# Reading an antibody interface with a DUF3168 protein

The starting design was an antibody Fv modelled against a largely helical face of a bacterial DUF3168 domain-containing protein. All structures and binding effects described here were computed, not measured.

Target: MNPKLAKWETRLHKLVREIDHHLENRYGDVWPLHPSRPKRGAAANPQYDGLFRVTAAFSAGYGSHLGPGYIVQIEIVTLSKVPADIREKIEQEAVDMLRAGLPEAFPGRELSVERDGPVFKIFGDLSID

Starting design: VH: QVQLQESGPGLVKPSQTLSLTCSFSGFSISKIFVMVGWIRQPSGKGLEWLAHIEYDGETYYNPSLKSRLTISKDTSKNQVSLKITSVTAADTAVYFCAHGRLLSRAFDYWGQGTLVTVSS VL: DIQMTQSTSSLSASVGDRVTITCRASQSITDDLNWYQQKPGKAVKLLIYYASVLASGVPSRFSGSGSGTDYTLTISSLQQEDFATYFCQQGYSLPFTFGQGTKLEIK

Folding the sequences together gives this model.
């Protein structure tokens, strides 16, 4: 893996972990955890415990009008029915946090965040050189 | 235009409680991903992180002083306070407040510092 | 606790010199390493974060490098205003810890 790309992904994963932490603090007790989820704090990576799974992974973007970028997924891991308007509110809060943290994660880069089907995409100036 | 001002008592007697306040302008202490920390420096010595409070109110303390420290914020006044109980001469230092970035854990703006002397 | 060691406590150099200041962590800190400048009577200034990213408003003669446990601050051409004490700090784990400092003195 390119060393610069590895450093950017590390910073993005730190941002994603902070978003997960924030959502858990605010909403983590609202619904029962899926029976397969460890209690919040039980896993080293917060994407594997608690109510929320927030992930980011690179996509080449084949077939997407947004092109290549990082796919961000916010999943509420519960068997409970989550009302659509509440899900949208939580997702928008997470997107606002992504936009706020991207300048620190990717210093000097012009990046955007938009919905791409069921997920969100970070795209724009992701060139390594 | 981020500005920080520490205020404190200057002189504190042993066994008393040291109270410090940091006032901020040019940003909100509740802005997402902001943390506010307290760092001290005894004369001629290095820097020691004491505590910080995050934008959402979470607090963290240096374990070496943990039972003696309380950090709190007053969002309406845009202020952060630190109390240190049961002070001794070892607590004599310049005390800094600092604005920090939660993601990089860097303190990017510091106050000028306020000297606190613990003396009989 | 992660100990941060700056093996050189004082360093003398002339204006125009290339200066290197080192910092060693007692365990890997995965580039969670920040550099600060402290001058008498002035607020402490952040120079470098994430081991190598230049903070806003910091002159390009400052640079940071390293990985794992070994990190370096470099001043490519020393200026009169660079006389100061320099500290490294790890942000990898609590408690956050600082090196003891390296005082840069002008000959």

Residues are numbered sequentially along each chain, not by an antibody scheme. At the centre of the interface, VH Phe33 and Leu103 lay against target Leu15 and Gly101, with VH Ile32 beside target Met97. CDR-H2 hydrogen-bonded to target His21, His22 and Asn25, while VL Asp31 and Asp32 paired with target Lys7 and Lys14. Each variant was made from, and compared with, the best design so far, called the incumbent.

## CDR-H2 and the CDR3 loops

VH E54N replaced a glutamate that had no steady contact with the target. Relative to the starting design, it was predicted to bind far better, and it became the incumbent. Asn54 made no steady contact either, although neighbouring VH Tyr55 now rested against target His22. Removing a negative charge from a loop facing target Glu18 may have helped, but the contacts alone did not explain so large a gain.

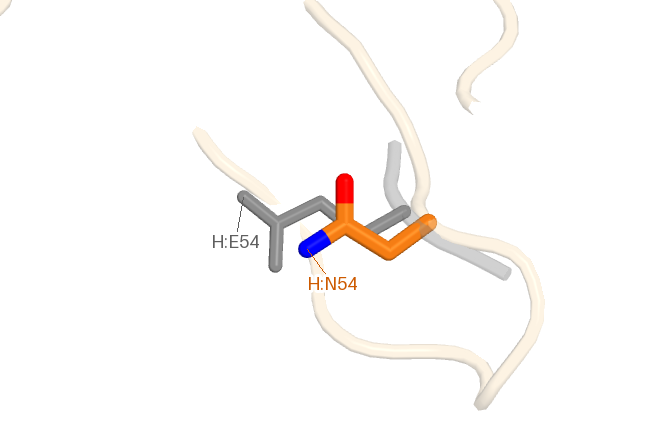
VH E54N is shown with the old side chain gray and the new one orange; target residues, blue in close-ups, are too distant to appear here. Dashes in these pictures mark polar contacts in a single prediction; the text follows the consensus of the predictions, so the two can differ.

VL Y92D put an acid in place of a tyrosine that also lacked a steady partner. For this variant, predicted affinity declined, and the incumbent stayed. Asp92 found no partner, VL Asp31 switched from target Lys7 to Arg11, and VL Tyr50 lost contact with target Glu104. The cost was presumably indirect.

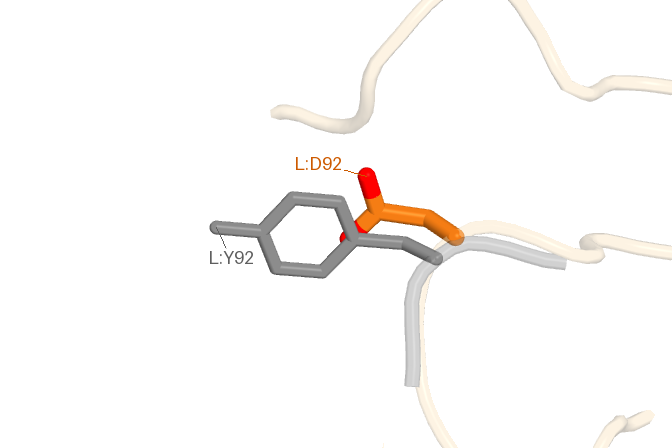
VL Y92D is shown, with no target residue near enough to draw.

VH D56E + VH R105S + VL Y92D combined that substitution with changes to Asp56, which grazed target Asn25, and Arg105, which formed a salt bridge with target Glu18. Modelled binding moved upward, and all three were carried forward. Glu56 reached target His22 and hydrogen-bonded to Asn25, despite lying near the like-charged Glu18. Ser105 and the VH Leu103 backbone both hydrogen-bonded to target Lys14. A small hydroxyl plausibly suited that lysine better than another positive charge, though this variant could not apportion credit.

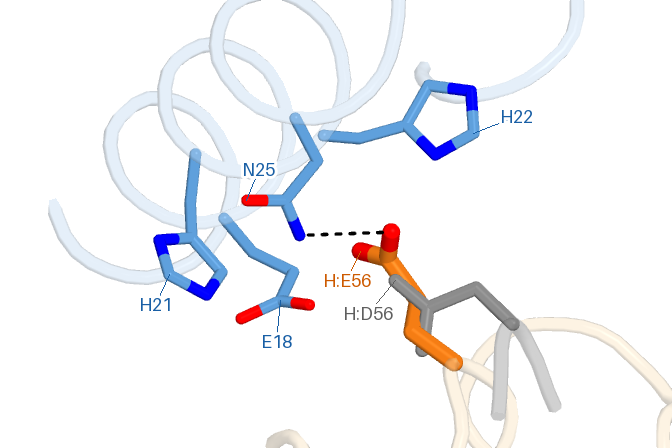
VH D56E is shown with target Glu18, His21, His22 and Asn25.

## The central patch and its borders

In VH Y55T + VH L103N + VL G91E, the replaced Tyr55 had hydrogen-bonded to target Glu18, Leu103 had covered target Leu15, Gly101 and Glu104, and Gly91 had brushed target Lys14. Relative to the incumbent, the variant was predicted to bind far worse and was dropped. It could not be placed reliably on the target, so its contacts were unknown. A polar amide on a nonpolar patch was one possible cause among the three changes.

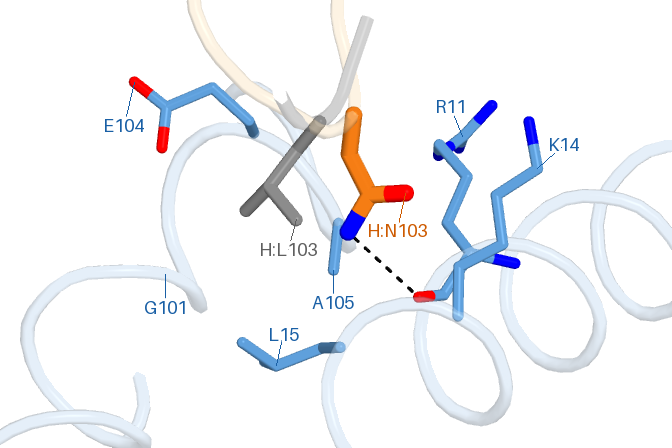
VH L103N is shown with target residues including Leu15, Gly101 and Glu104.

VH I32V + E56N + E58D shortened side chains that touched target Met97, His22 and Asn25, and His21 and Asn25, respectively. Computed affinity held about steady, and the incumbent was retained. Val32 still met Met97 and Asp58 still hydrogen-bonded to His21, while Asn56 only skimmed the surface. These border positions appeared to tolerate shorter residues of similar polarity.

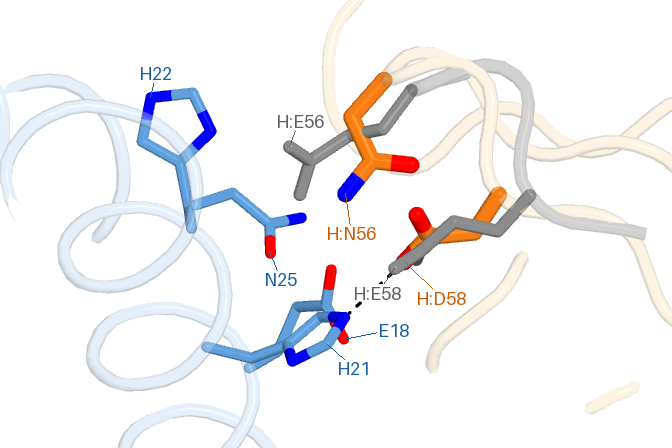
VH E56N and E58D are shown with target Glu18, His21, His22 and Asn25.

VH I32V + VH L103S + VL D31G altered the contact with target Met97, the central leucine and the salt bridge to target Arg11. Predicted binding went sharply downward, and the variant was set aside. No dependable bound arrangement emerged. Because I32V had been tolerated in other company, and both variants lacking Leu103 fared badly, losing the leucine was the leading suspect, although D31G may have contributed.

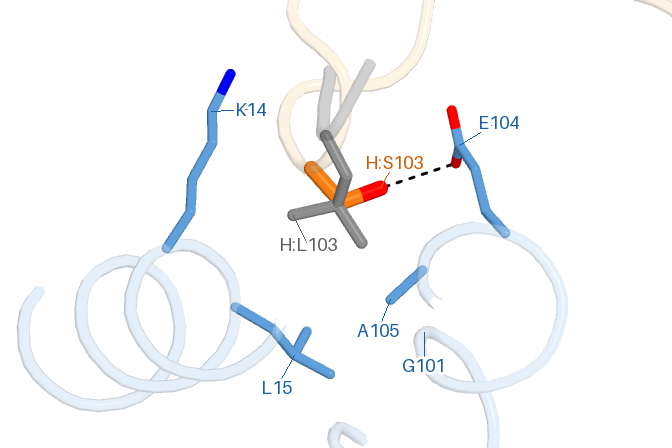
VH L103S is shown with target Lys14, Leu15, Gly101, Glu104 and Ala105.

VL S52D added a charge where serine had no lasting target contact. It was expected to bind about as well as the incumbent and was not adopted. Asp52 did form a salt bridge with target Lys7. At an interface edge, such a pair may barely repay the cost of displacing water from both charges.

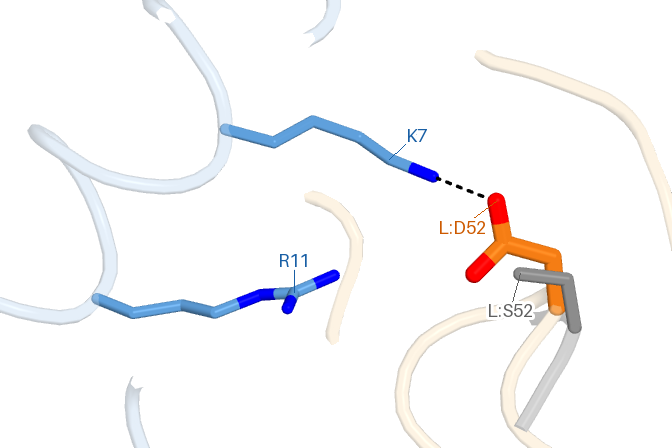
VL S52D is shown with target Lys7 and Arg11.

VH F33R replaced a ring that spanned target Leu15, Glu18, Met97, Ala100 and Gly101. For this variant, predicted affinity declined steeply, so Phe33 stayed. The complex was too uncertain for contacts to be read. The small alanine and glycine probably left a shallow nonpolar bed that suited a flat ring and offered little to a buried charge.

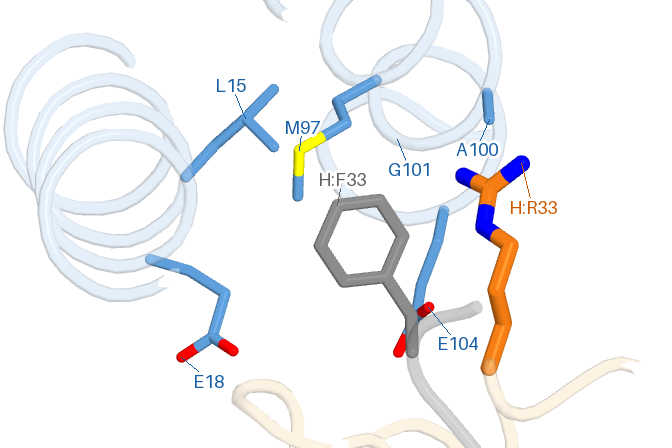
VH F33R is laid onto the incumbent's pose, with target Leu15, Glu18, Met97, Ala100, Gly101 and Glu104.

## The charged rim

VH R101K exchanged an arginine resting on target Glu104 for another basic residue. Modelled binding showed no clear movement, and arginine was kept. Lys101 made no steady target contact, suggesting that the original one contributed little.

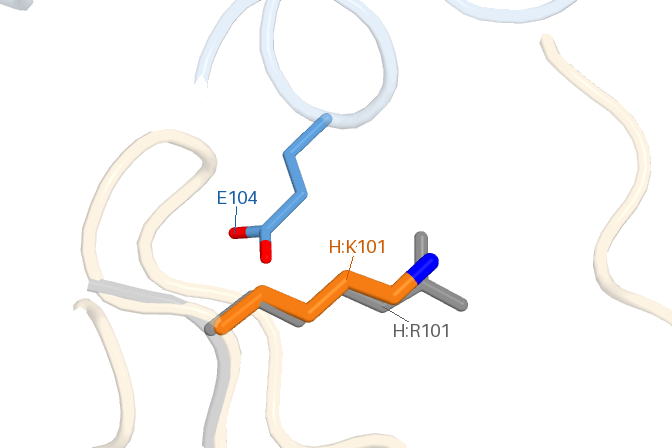
VH R101K is shown with target Glu104.

VH E58D, now alone, shortened the glutamate that hydrogen-bonded to target His21 and Asn25. Relative to the incumbent, it was predicted to bind about the same and was not carried forward. Asp58 held on to His21 only, so the bond to Asn25 seemed dispensable.

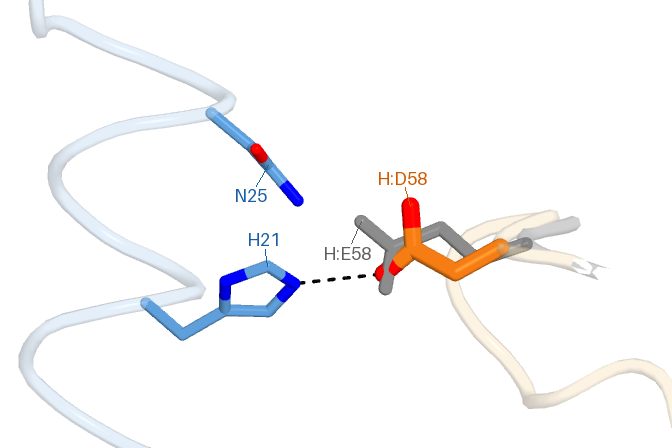
VH E58D is shown with target His21 and Asn25.

VL D31I removed the acid paired with target Arg11. Computed affinity declined, and Asp31 remained. Ile31 lay against target Lys7, Thr10 and Arg11, while VH Ser105 lost its bond to target Lys14. Nonpolar contact apparently could not replace charge pairing on this basic stretch.

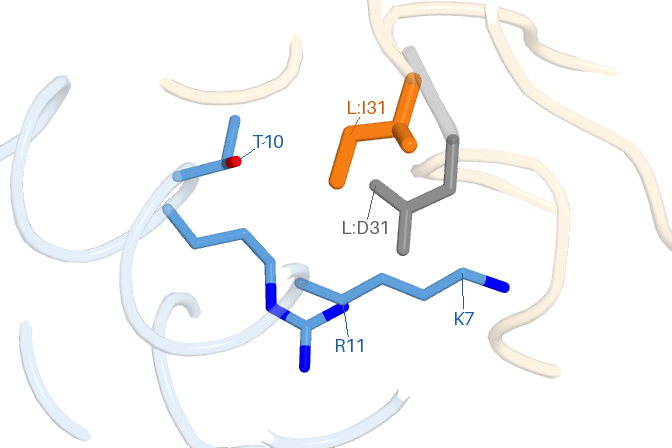
VL D31I is shown with target Lys7, Thr10 and Arg11.

## CDR-H3 and the surrounding aromatics

VH Y55W + VH S105R + VL F96W enlarged the tyrosine on target Glu18, the serine bonded to target Lys14 and a phenylalanine with no steady target contact. The predicted direction was strongly downward, and none was kept. Trp55 lay on target His22 and Met97, Trp96 found no target partner, and Arg105 sat close to Lys14. Charge repulsion and added bulk were both plausible causes.

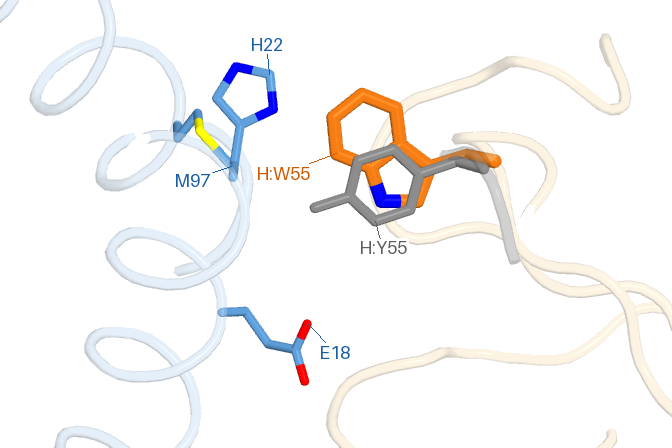
VH Y55W is shown with target Glu18, His22 and Met97.

VH S105R alone replaced the serine bonded to target Lys14 with the starting arginine. Relative to the incumbent, it was predicted to bind far worse, and serine stayed. Arg105 had no steady contact, not even its former salt bridge, and the VH Leu103 backbone lost its bond to Lys14. Arginine probably disturbed the seating of that lysine against CDR-H3. This could account for the preceding loss, and suggested that R105S had mattered in the earlier combined gain.

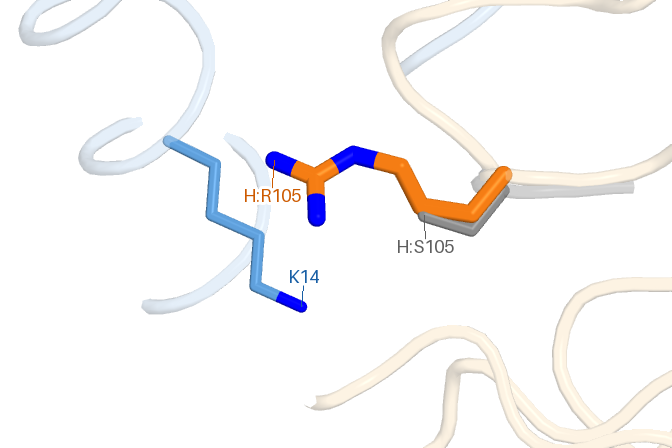
VH S105R is shown with target Lys14.

VL Y50D removed a ring lying across target Arg11, Ala105 and Pro107. For this variant, modelled affinity fell greatly, and tyrosine was retained. Asp50 formed a salt bridge with Arg11, but VL Asp31 lost its own, and VL Tyr49 left Pro107. Broad packing had apparently been surrendered for a charge pair that merely changed hands.

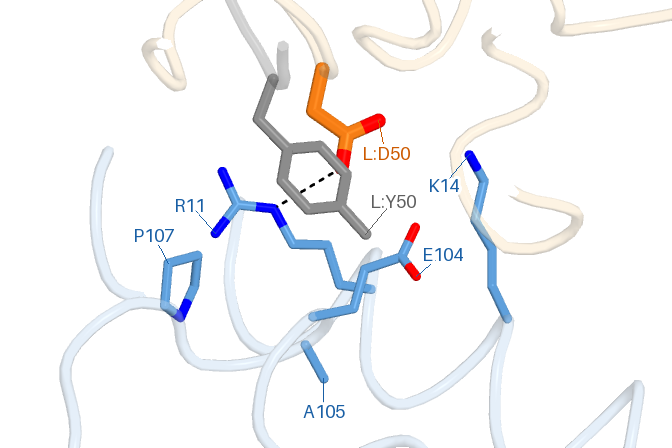
VL Y50D is shown with target Arg11, Lys14, Glu104, Ala105 and Pro107.

VH A106N changed an alanine with no steady target contact. Predicted binding moved upward, and the variant became the incumbent. Asn106 itself stayed off the target, but VH Ser104 gained a hydrogen bond and packing with target Glu104, and VL Tyr50 bonded to that glutamate's backbone. Asparagine may have steadied the loop. The Ser104 bond was unlikely to be the whole reason, since it also appeared in neutral and poorer variants.

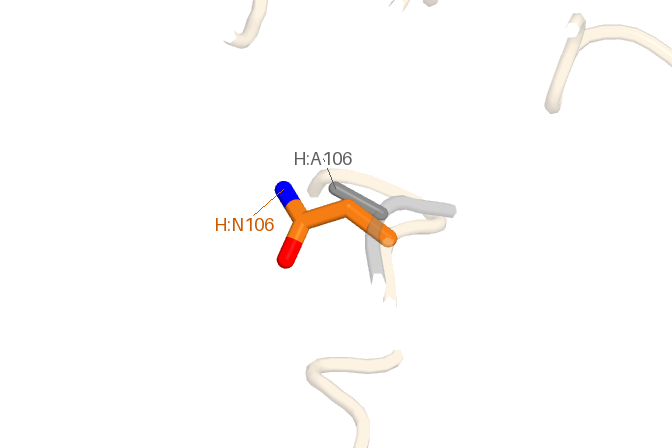
VH A106N is shown, with no target residue near enough to draw.

## The whole interface

The best design overall carried VH E54N + D56E + R105S + A106N and VL Y92D. It was predicted to bind far better than the start, with a confidently modelled interface. Y92D, unfavourable when tried alone, came along in a combination and earned no credit of its own.

Final design: VH: QVQLQESGPGLVKPSQTLSLTCSFSGFSISKIFVMVGWIRQPSGKGLEWLAHINYEGETYYNPSLKSRLTISKDTSKNQVSLKITSVTAADTAVYFCAHGRLLSSNFDYWGQGTLVTVSS VL: DIQMTQSTSSLSASVGDRVTITCRASQSITDDLNWYQQKPGKAVKLLIYYASVLASGVPSRFSGSGSGTDYTLTISSLQQEDFATYFCQQGDSLPFTFGQGTKLEIK

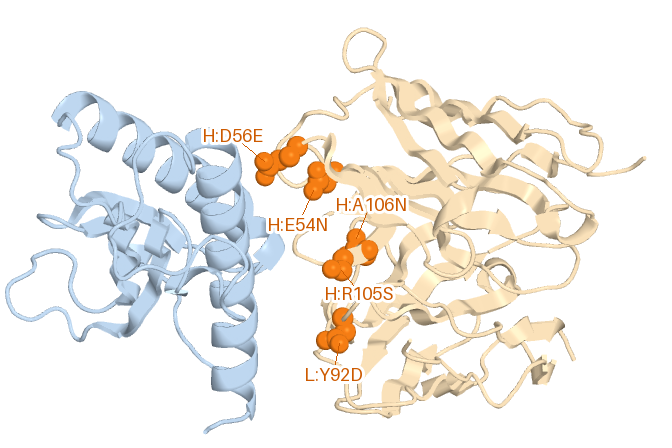
The final complex is shown with the target pale blue, the binder pale orange and side chains that differ from the start as orange spheres.

The predictions favoured a nonpolar centre, with an aromatic ring at VH 33 and leucine at VH 103 covering the patch around target Leu15 and Gly101, and tyrosine at VL 50 across target Arg11, Ala105 and Pro107. Along the target's basic stretch, they favoured an acid at VL 31 and a small hydrogen-bonding residue at VH 105, which joined VL Asp32 in holding target Lys14. Asparagine was preferred at VH 54 and 106, despite neither making steady target contact, while VH 32, 56, 58 and 101 tolerated modest changes.

The predictions argued against charged or small polar residues on the central patch, arginine at VH 105, and trading aromatic packing for a salt bridge.